# Fitting a Minibinder to Sigma-70 Region 4

A surface that mixes exposed hydrocarbon with charged groups poses a chemical problem: a binder must cover the greasy patches without leaving polar atoms cut off from water and unpaired. This site on region 4 of Streptomyces Sigma-70 is such a surface, with a strand edge, a valine-rich helix and several arginines.

Target sequence: MDMYRVIARRVTGGWQLHVRDTDMEPVWTKGLHGALDVARQAISQATNEPPDSVQVAMSFDLGPELSPAVRSAVQATVDAHKAQVRAAAQLRETARRLREAGLTGRDMAQVLGVSPQRVSQLLSRPAGDDASDG

Starting binder, 89 residues: SIIEELEKLLEKVKKGEITKDQIIAELQNMLEKEKSSKRQRSFVRVALLPPVYLPDFSHKEIAEYLKFSIEYLKEFADEDEEELEEEED

Predicted complex (target, then binder):
Amino acid sequence: MDMYRVIARRVTGGWQLHVRDTDMEPVWTKGLHGALDVARQAISQATNEPPDSVQVAMSFDLGPELSPAVRSAVQATVDAHKAQVRAAAQLRETARRLREAGLTGRDMAQVLGVSPQRVSQLLSRPAGDDASDG
Amino acid sequence: SIIEELEKLLEKVKKGEITKDQIIAELQNMLEKEKSSKRQRSFVRVALLPPVYLPDFSHKEIAEYLKFSIEYLKEFADEDEEELEEEED
């Protein structure tokens, strides 16, 4: 399988797909939906490889201002999701301790401020992954 | 499932058996194969960094991201489905 790096560069009205380390001309596409297939087909035609033997790693170039802004926004989203995962682990540990103290699922839901369904989900997950080194 | 595929990818990353370009390609193939709008939405929100982002990460950073993405999907993917069902009420 041949691996190709493709840089999708933003241009007026669309994108140019630059296939690295080849002499191919850039391939234009209006939107990124389906851009992997556009790249695969263009490479297949230029190299005479079957399309299913062409592997593409695509990245985007939005220029020196927008690429960092997207990176920052995506990082903020990732950090929020990490906080959500950590909060869930803490709730699960706390729910387990409340169950050991004799609280019912309904009382746990009230105390923790979550739905009864969420309490059931928290208690159905094993606590070991959260408490161990790995 | 997508979680099982991500777990296999994470193990390859931790062992150093895979290049960044191969990681990008595998993640992009996984995203392309997902046809459910619910799973695609969850996948885009959490499971994968945009390709503009992954080349800047080390293998260790990618492994940490994959680990958190898998845990997020295990924890919250069903809640996203429940939210969609409530919207249809």

At the start, binder helix 2 lies against the target's strands, while helices 3 and 4 follow the long target helix bearing V74, H81 and R92. Each step applies several swaps to the template, the best design so far. All structures and outcomes here are computed predictions rather than measurements.

## Step 1

Problem: True or false: Y72R+E75M+E79R would boost the binder's predicted affinity.

Solution: False; predicted affinity goes down, and the template stays. Binder M75 still touches target A88 but cannot form the glutamate's salt bridges to R92, R118 and R125. Binder R72 gains hydrogen bonds to target H81 and Q84, yet making this helix more positive beside an arginine cluster probably costs more.

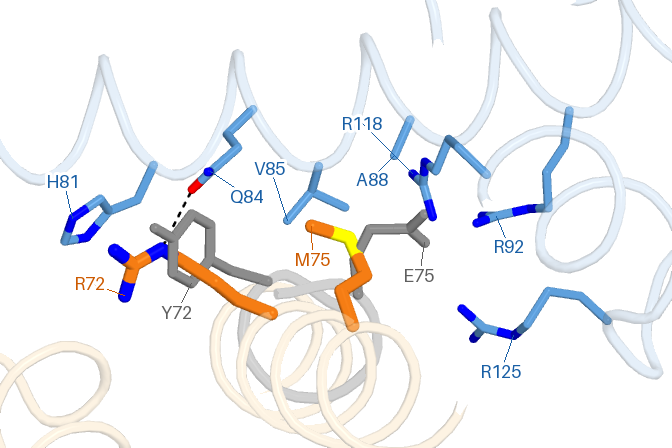
E75M and Y72R near target H81, Q84, R92, R118 and R125, with old side chains gray, new ones orange and target residues blue. Throughout, dashed lines are the polar contacts of just the one model drawn; the text goes by what most predictions agree on, which may be fewer bonds.

## Step 2

Problem: Should D56V+Y72T+F76H be considered a downgrade from the template?

Solution: Yes, a large predicted downgrade, and it is discarded. The variant cannot be placed reliably, so its contacts are unknown. In the template, binder Y72 covers target H81, Q84 and V85, and binder F76 meets Q84. Shrinking both may undermine that patch, though D56V could contribute.

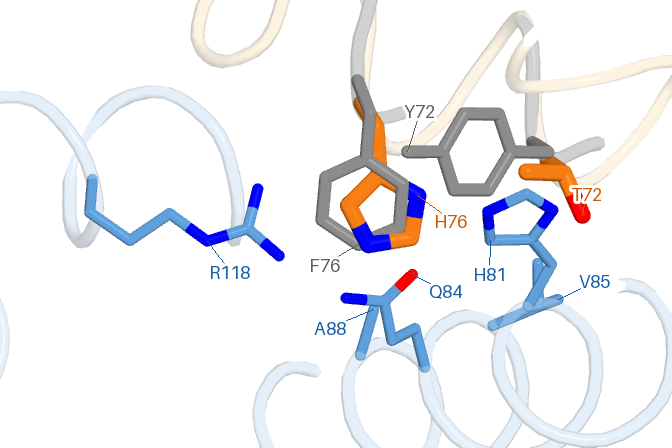
Y72T and F76H laid onto the template's pose, near target H81, Q84 and V85.

## Step 3

Problem: For D56Y+Y72F+E79D, indicate the direction of any change in predicted binding.

Solution: Downward: predicted binding deteriorates, so the template stands. Binder F72 keeps target H81 but loses Q84 and V85, while binder Y56 meets target R71 as the aspartate did. The tyrosine hydroxyl at 72 may help seat the ring, although that swap is not tested alone.

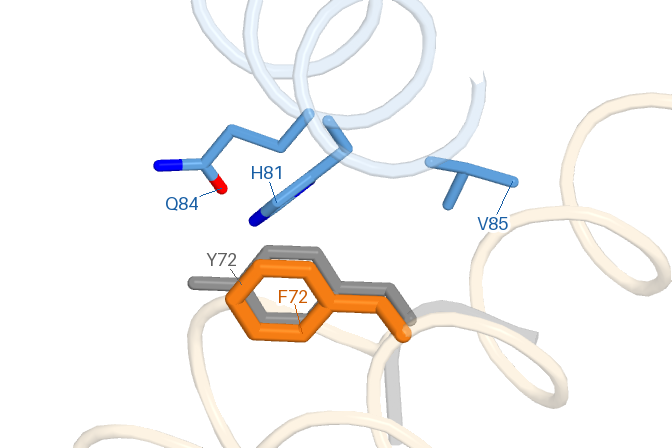
Y72F beside target H81, Q84 and V85.

## Step 4

Problem: Were the binder to carry L49A+V52R+Y72M, how would it fare?

Solution: Likely worse than the template, which is retained. Binder M72 reaches target H81 and V85, but neither it nor binder F76 now rests on Q84. A new salt bridge from binder E64 to target K82 apparently cannot compensate. Binder R52 also puts a charge beside the target's nonpolar F60, another possible cost.

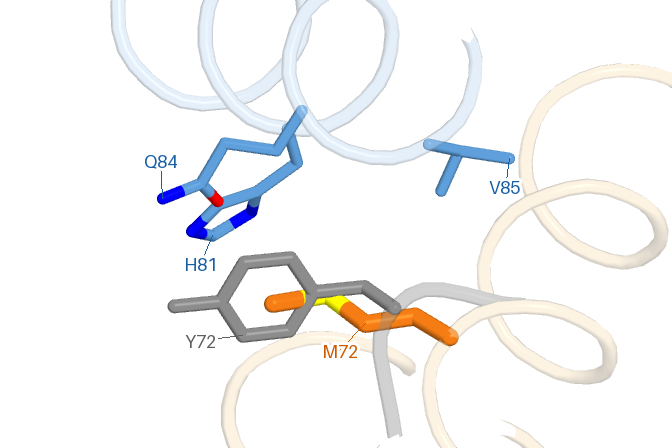
Y72M beside target H81, Q84 and V85.

## Step 5

Problem: True or false: Q22P+E71T+E79I would raise predicted affinity.

Solution: False; predicted affinity stays about level, and nothing is adopted. Binder P22 still meets target M3, and binder I79 only grazes the target. The shorter T71 largely withdraws from target V85, a loss perhaps balanced by new contacts from binder L54 and F68 to target R71 and H81, respectively.

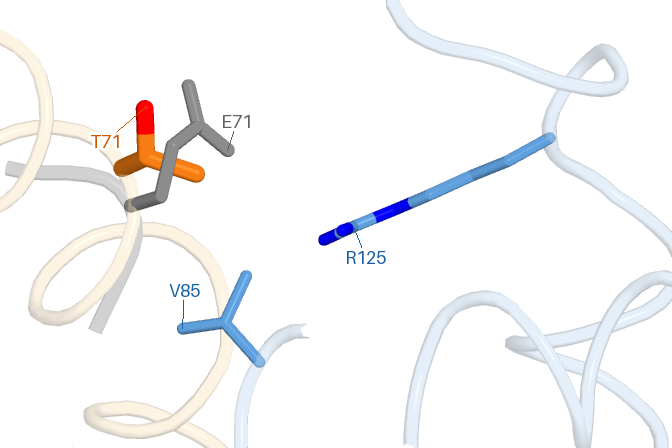
E71T near target V85 and R125.

## Step 6

Problem: We would like to know whether R45H+Y72F+E75I is a downgrade.

Solution: Yes, a predicted downgrade, so the template holds. Like methionine earlier, binder I75 keeps target A88 but forfeits the arginine salt bridges. Binder F72 loses target V85, and binder H45 makes no lasting contact. The missing negative charge is a plausible cause, though position 72 again changes with it.

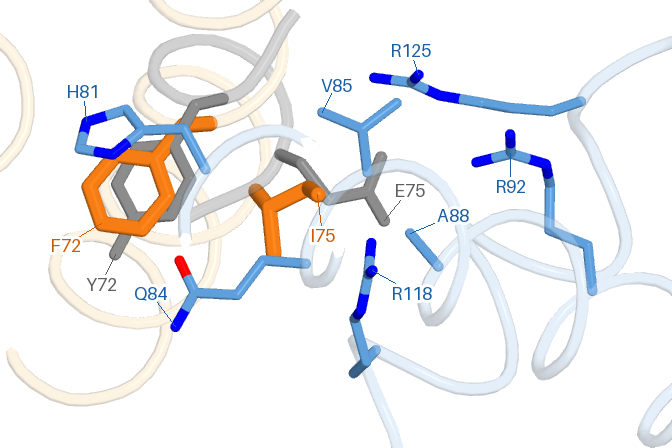
E75I and Y72F near target H81, V85, A88, R92, R118 and R125.

## Step 7

Problem: For Y65F+E75D+E82A, which way, if any, does predicted binding move?

Solution: Downward: modelled binding weakens, and the swaps are dropped. Binder F65 still lies on target V78. Binder D75 pairs with target R92 and R125 but, being one carbon shorter than glutamate, misses A88 and R118. Reach may matter in this pose, though E82A also removes a negative charge.

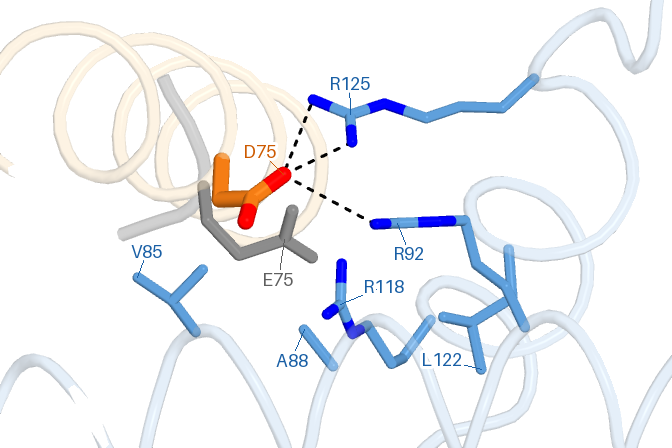
E75D among target A88, R92, R118 and R125.

## Step 8

Problem: Were the binder to carry A25Y+P55M+E75D, how would it compare with the template?

Solution: Likely worse, leaving the template unchanged. The larger binder residues Y25 and M55 add contacts with target Q55 and R71, respectively. However, binder D75 again misses target A88 and R118, and binder N29 loses its hydrogen bond to target R40. Those losses may outweigh the extra packing.

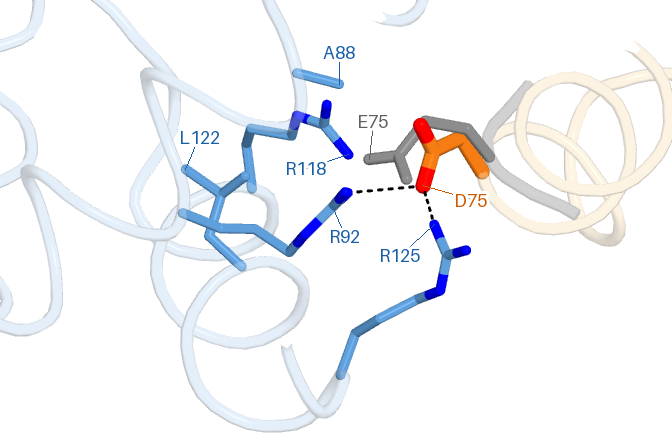
E75D near target A88, R92, R118 and R125.

## Step 9

Problem: True or false: I24S+F68Q+F76T would strengthen predicted binding.

Solution: False; predicted affinity falls sharply, and the template stays. No dependable binding arrangement emerges. The original binder side chains rest on target A57, K82 and Q84, respectively, and all become smaller and more polar. Thinning several contacts at once may be responsible, but no swap can be singled out.

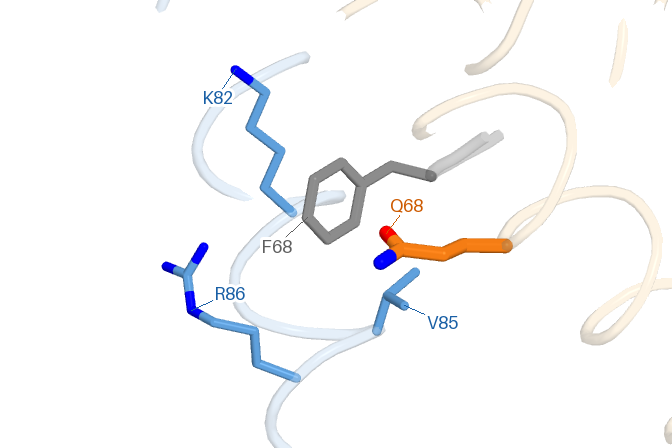
F68Q near target K82, V85 and R86.

## Step 10

Problem: Does D56S+F68E+E71D count as a downgrade from the template?

Solution: Yes, a severe predicted downgrade, and it is set aside. In the template, these binder positions touch target R71, K82 and V85, respectively. The variant's placement is too uncertain to show what replaces those contacts, so the cause remains open.

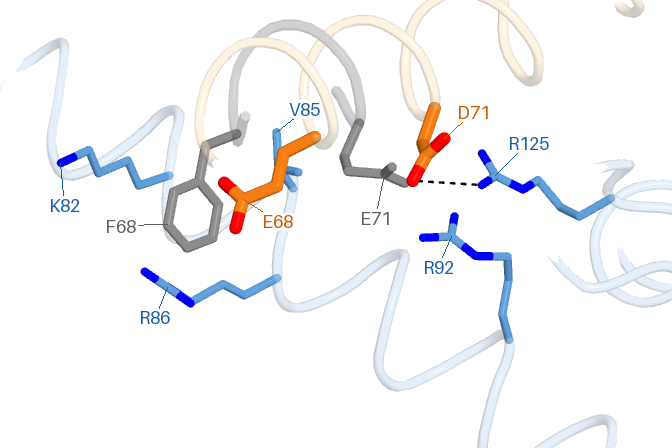
F68E and E71D near target K82, V85, R86 and R92.

## Step 11

Problem: For P51M+F68D+E79W, indicate the direction of any change in predicted binding.

Solution: Upward: predicted binding improves, and this variant becomes the template. Where binder E79 only brushed the target, W79 lays its broad ring against target Q117 and Q121. Binder D68 meets target V85, while binder M51 has no stable partner.

The binder also shifts. Its L49 settles on target V74 and its Y65 on H81 and K82, while its Y72, E75 and F76 stop resting on target H81, A88 and Q84, respectively. The tryptophan plausibly supplies a new anchor, but the gain belongs to the swaps together.

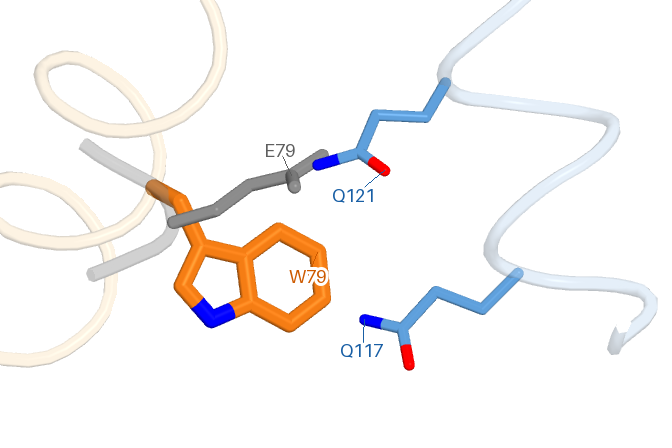
E79W beside target Q117 and Q121, with the old binder laid onto the new pose.

## Step 12

Problem: Were the binder to carry F43W+P50G+Y65F, how would it fare against the target?

Solution: Likely far better than the template, which it replaces. Binder W43 spreads over target H81, Q84 and V85, where phenylalanine reached only H81. Binder G50 gives up most of proline's contact with target V78, and binder F65 keeps the tyrosine's partners.

Hydrogen bonds also appear from binder S42 to target H81 and from binder Q28 to the backbone of target V56, although binder S69 loses its bond to H81. A wider ring and the removal of a rigid proline may let helix 3 seat better, but their shares cannot be separated.

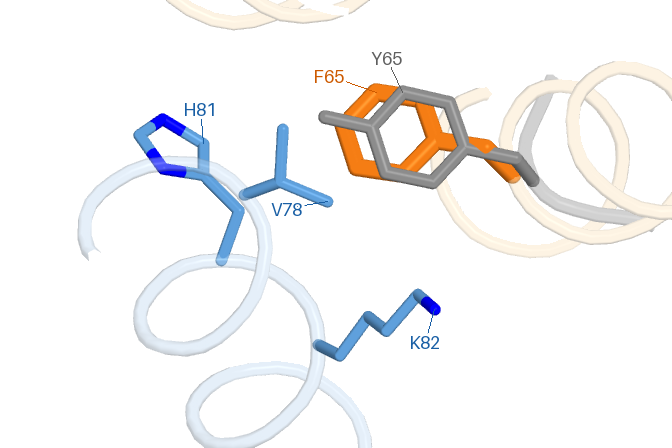
Y65F beside target V78, H81 and K82.

## Step 13

Problem: True or false: D21E+V46T+Y53N would boost predicted affinity.

Solution: False; predicted affinity holds roughly level, so the template remains. Binder E21 preserves the salt bridge to target R5, and binder T46 adds a hydrogen bond to target H81. Meanwhile binder N53 loses target F60 and V70, and contact with target Q84 thins. Gains and losses may cancel.

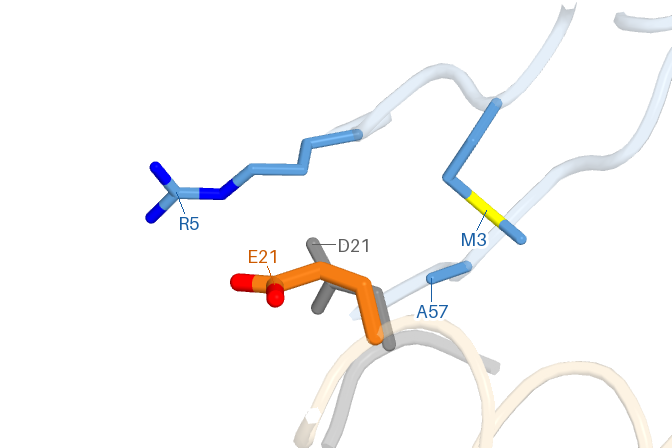
D21E beside target M3, R5 and A57.

## Step 14

Problem: Should K33R+V46T+K67R be considered a downgrade?

Solution: No, the prediction is essentially a lateral move, and it is not kept. Neither new binder arginine engages the target steadily. Binder T46, similar in shape to valine, keeps target T77, V78 and H81 and hydrogen-bonds to the histidine. That bond may merely repay the cost of taking a hydroxyl out of water.

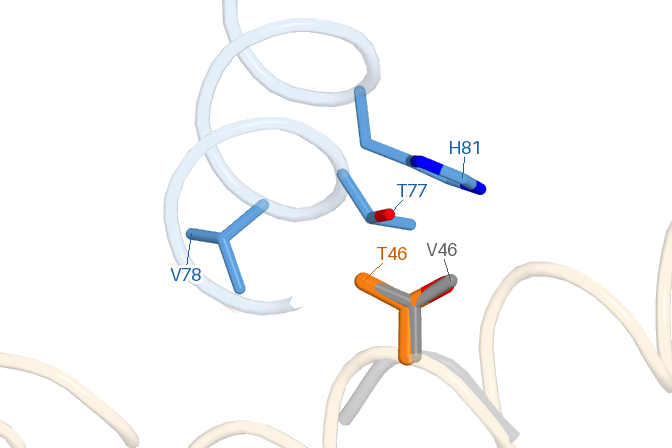
V46T beside target T77, V78 and H81.

## Step 15

Problem: For V46T+Y53N+E75D, which way, if any, does predicted binding move?

Solution: Neither way: modelled binding is about the same, and the template stands. Binder T46 and N53 repeat their earlier trade of contacts. Binder D75 now reaches target R92, R118 and R125 and keeps a backbone hydrogen bond with target Q121. The current pose seems to accommodate the shorter acid better than the starting one.

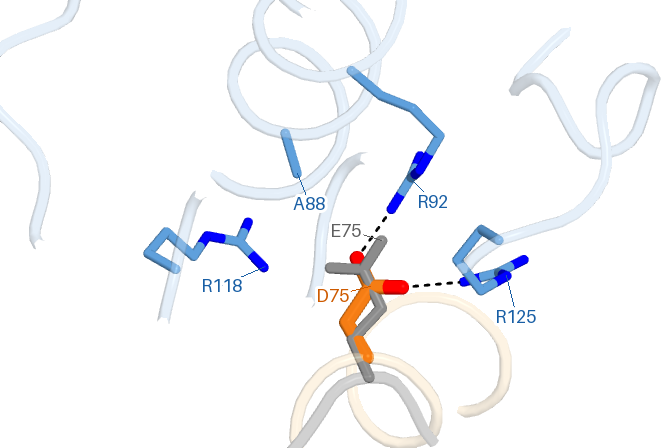
E75D among target A88, R92, R118 and R125.

## Step 16

Problem: Were the binder to carry E4K+Q22E+E75D, how would it fare?

Solution: Likely on par with the template, which stays. Binder K4 has no lasting target contact, binder E22 still meets target M3, and binder D75 retains the salt bridges to target R92 and R118. With the same partners throughout, little change is expected.

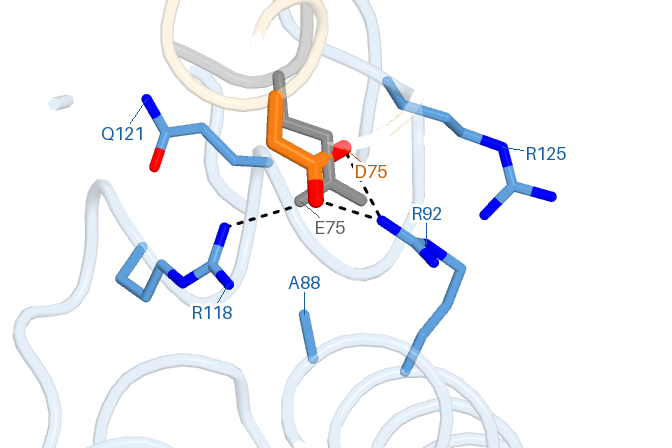
E75D near target R92, R118, Q121 and R125.

## Step 17

Problem: True or false: Q22E+Y53N+E75D would increase predicted affinity.

Solution: False; predicted affinity stays about level, and no swap carries forward. Binder D75 pairs with the target's arginine cluster. Binder N53 retains only target V74, and binder Y72 loses its hydrogen bond to target Q84. Neither that bond nor the ring at 53 appears essential on this template.

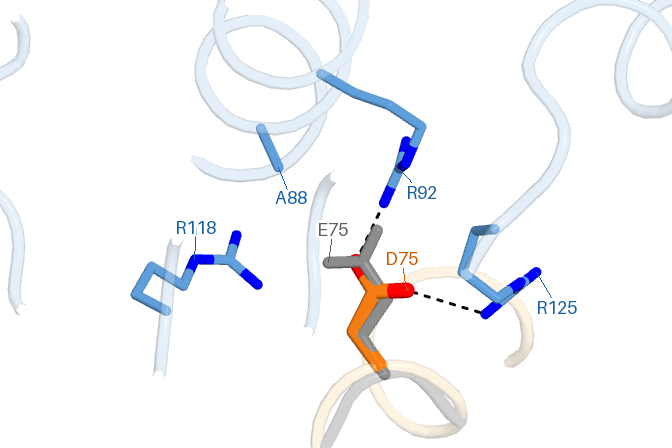
E75D beside target A88, R92, R118 and R125.

## Step 18

Problem: We would like to know whether V46T+L49N+E75D is a downgrade.

Solution: No, it is predicted to be a sideways move, and the template is retained. Binder N49 still touches target V74, and binder T46 again bonds to target H81. Binder D75 exchanges target R118 for R125 while keeping R92, suggesting that the acid has some freedom in its choice of arginine.

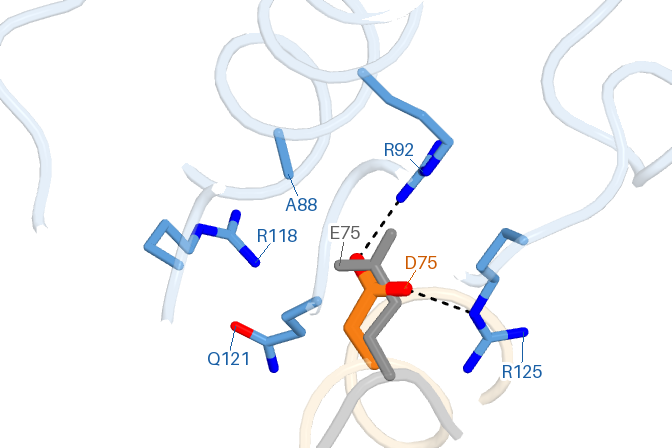
E75D among target R92, R118, Q121 and R125.

## The best design and what the target favors

The best design comes from step 12 and is predicted to bind far better than the start. It carries F43W+P50G+P51M+Y65F+F68D+E79W.

Final sequence: SIIEELEKLLEKVKKGEITKDQIIAELQNMLEKEKSSKRQRSWVRVALLGMVYLPDFSHKEIAEFLKDSIEYLKEFADWDEEELEEEED

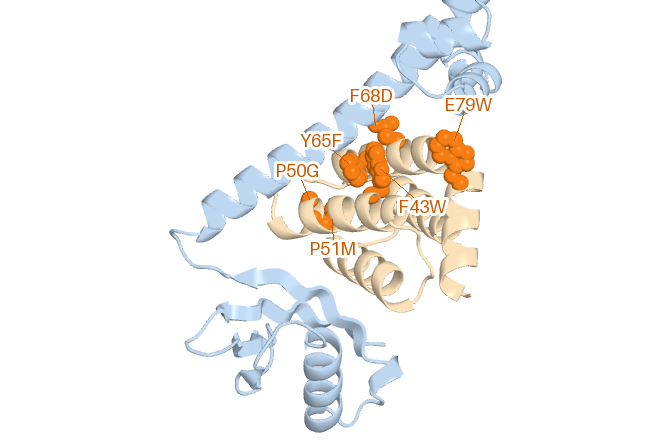
The whole final complex, with the target pale blue, the binder pale orange and side chains that differ from the start as orange spheres.

The predictions favor broad rings along the target's helices: binder W43, F65 and Y72 over the stretch from target V78 to A88, and binder W79 against target Q117 and Q121. Both tryptophans arrive with other swaps, including glycine at 50 and aspartate at 68, so their individual value is inferred. Binder position 75 appears to need an acid facing the target's arginines. Glutamate suits both poses, whereas aspartate appears without loss only on the final template.

At the target's strands, the favored design keeps an acid at binder 21 for target R5, nonpolar binder I24 and A25 on target A57 and M3, and binder Q28 bonded to the target backbone. Binder positions 46, 49 and 53 tolerate the small polar side chains tried there, without predicted gain.

The predictions argue against a nonpolar residue at binder 75, against replacing binder Y72, since every variant that does so fares worse, and against shrinking several of the binder's hydrophobic contact residues at once.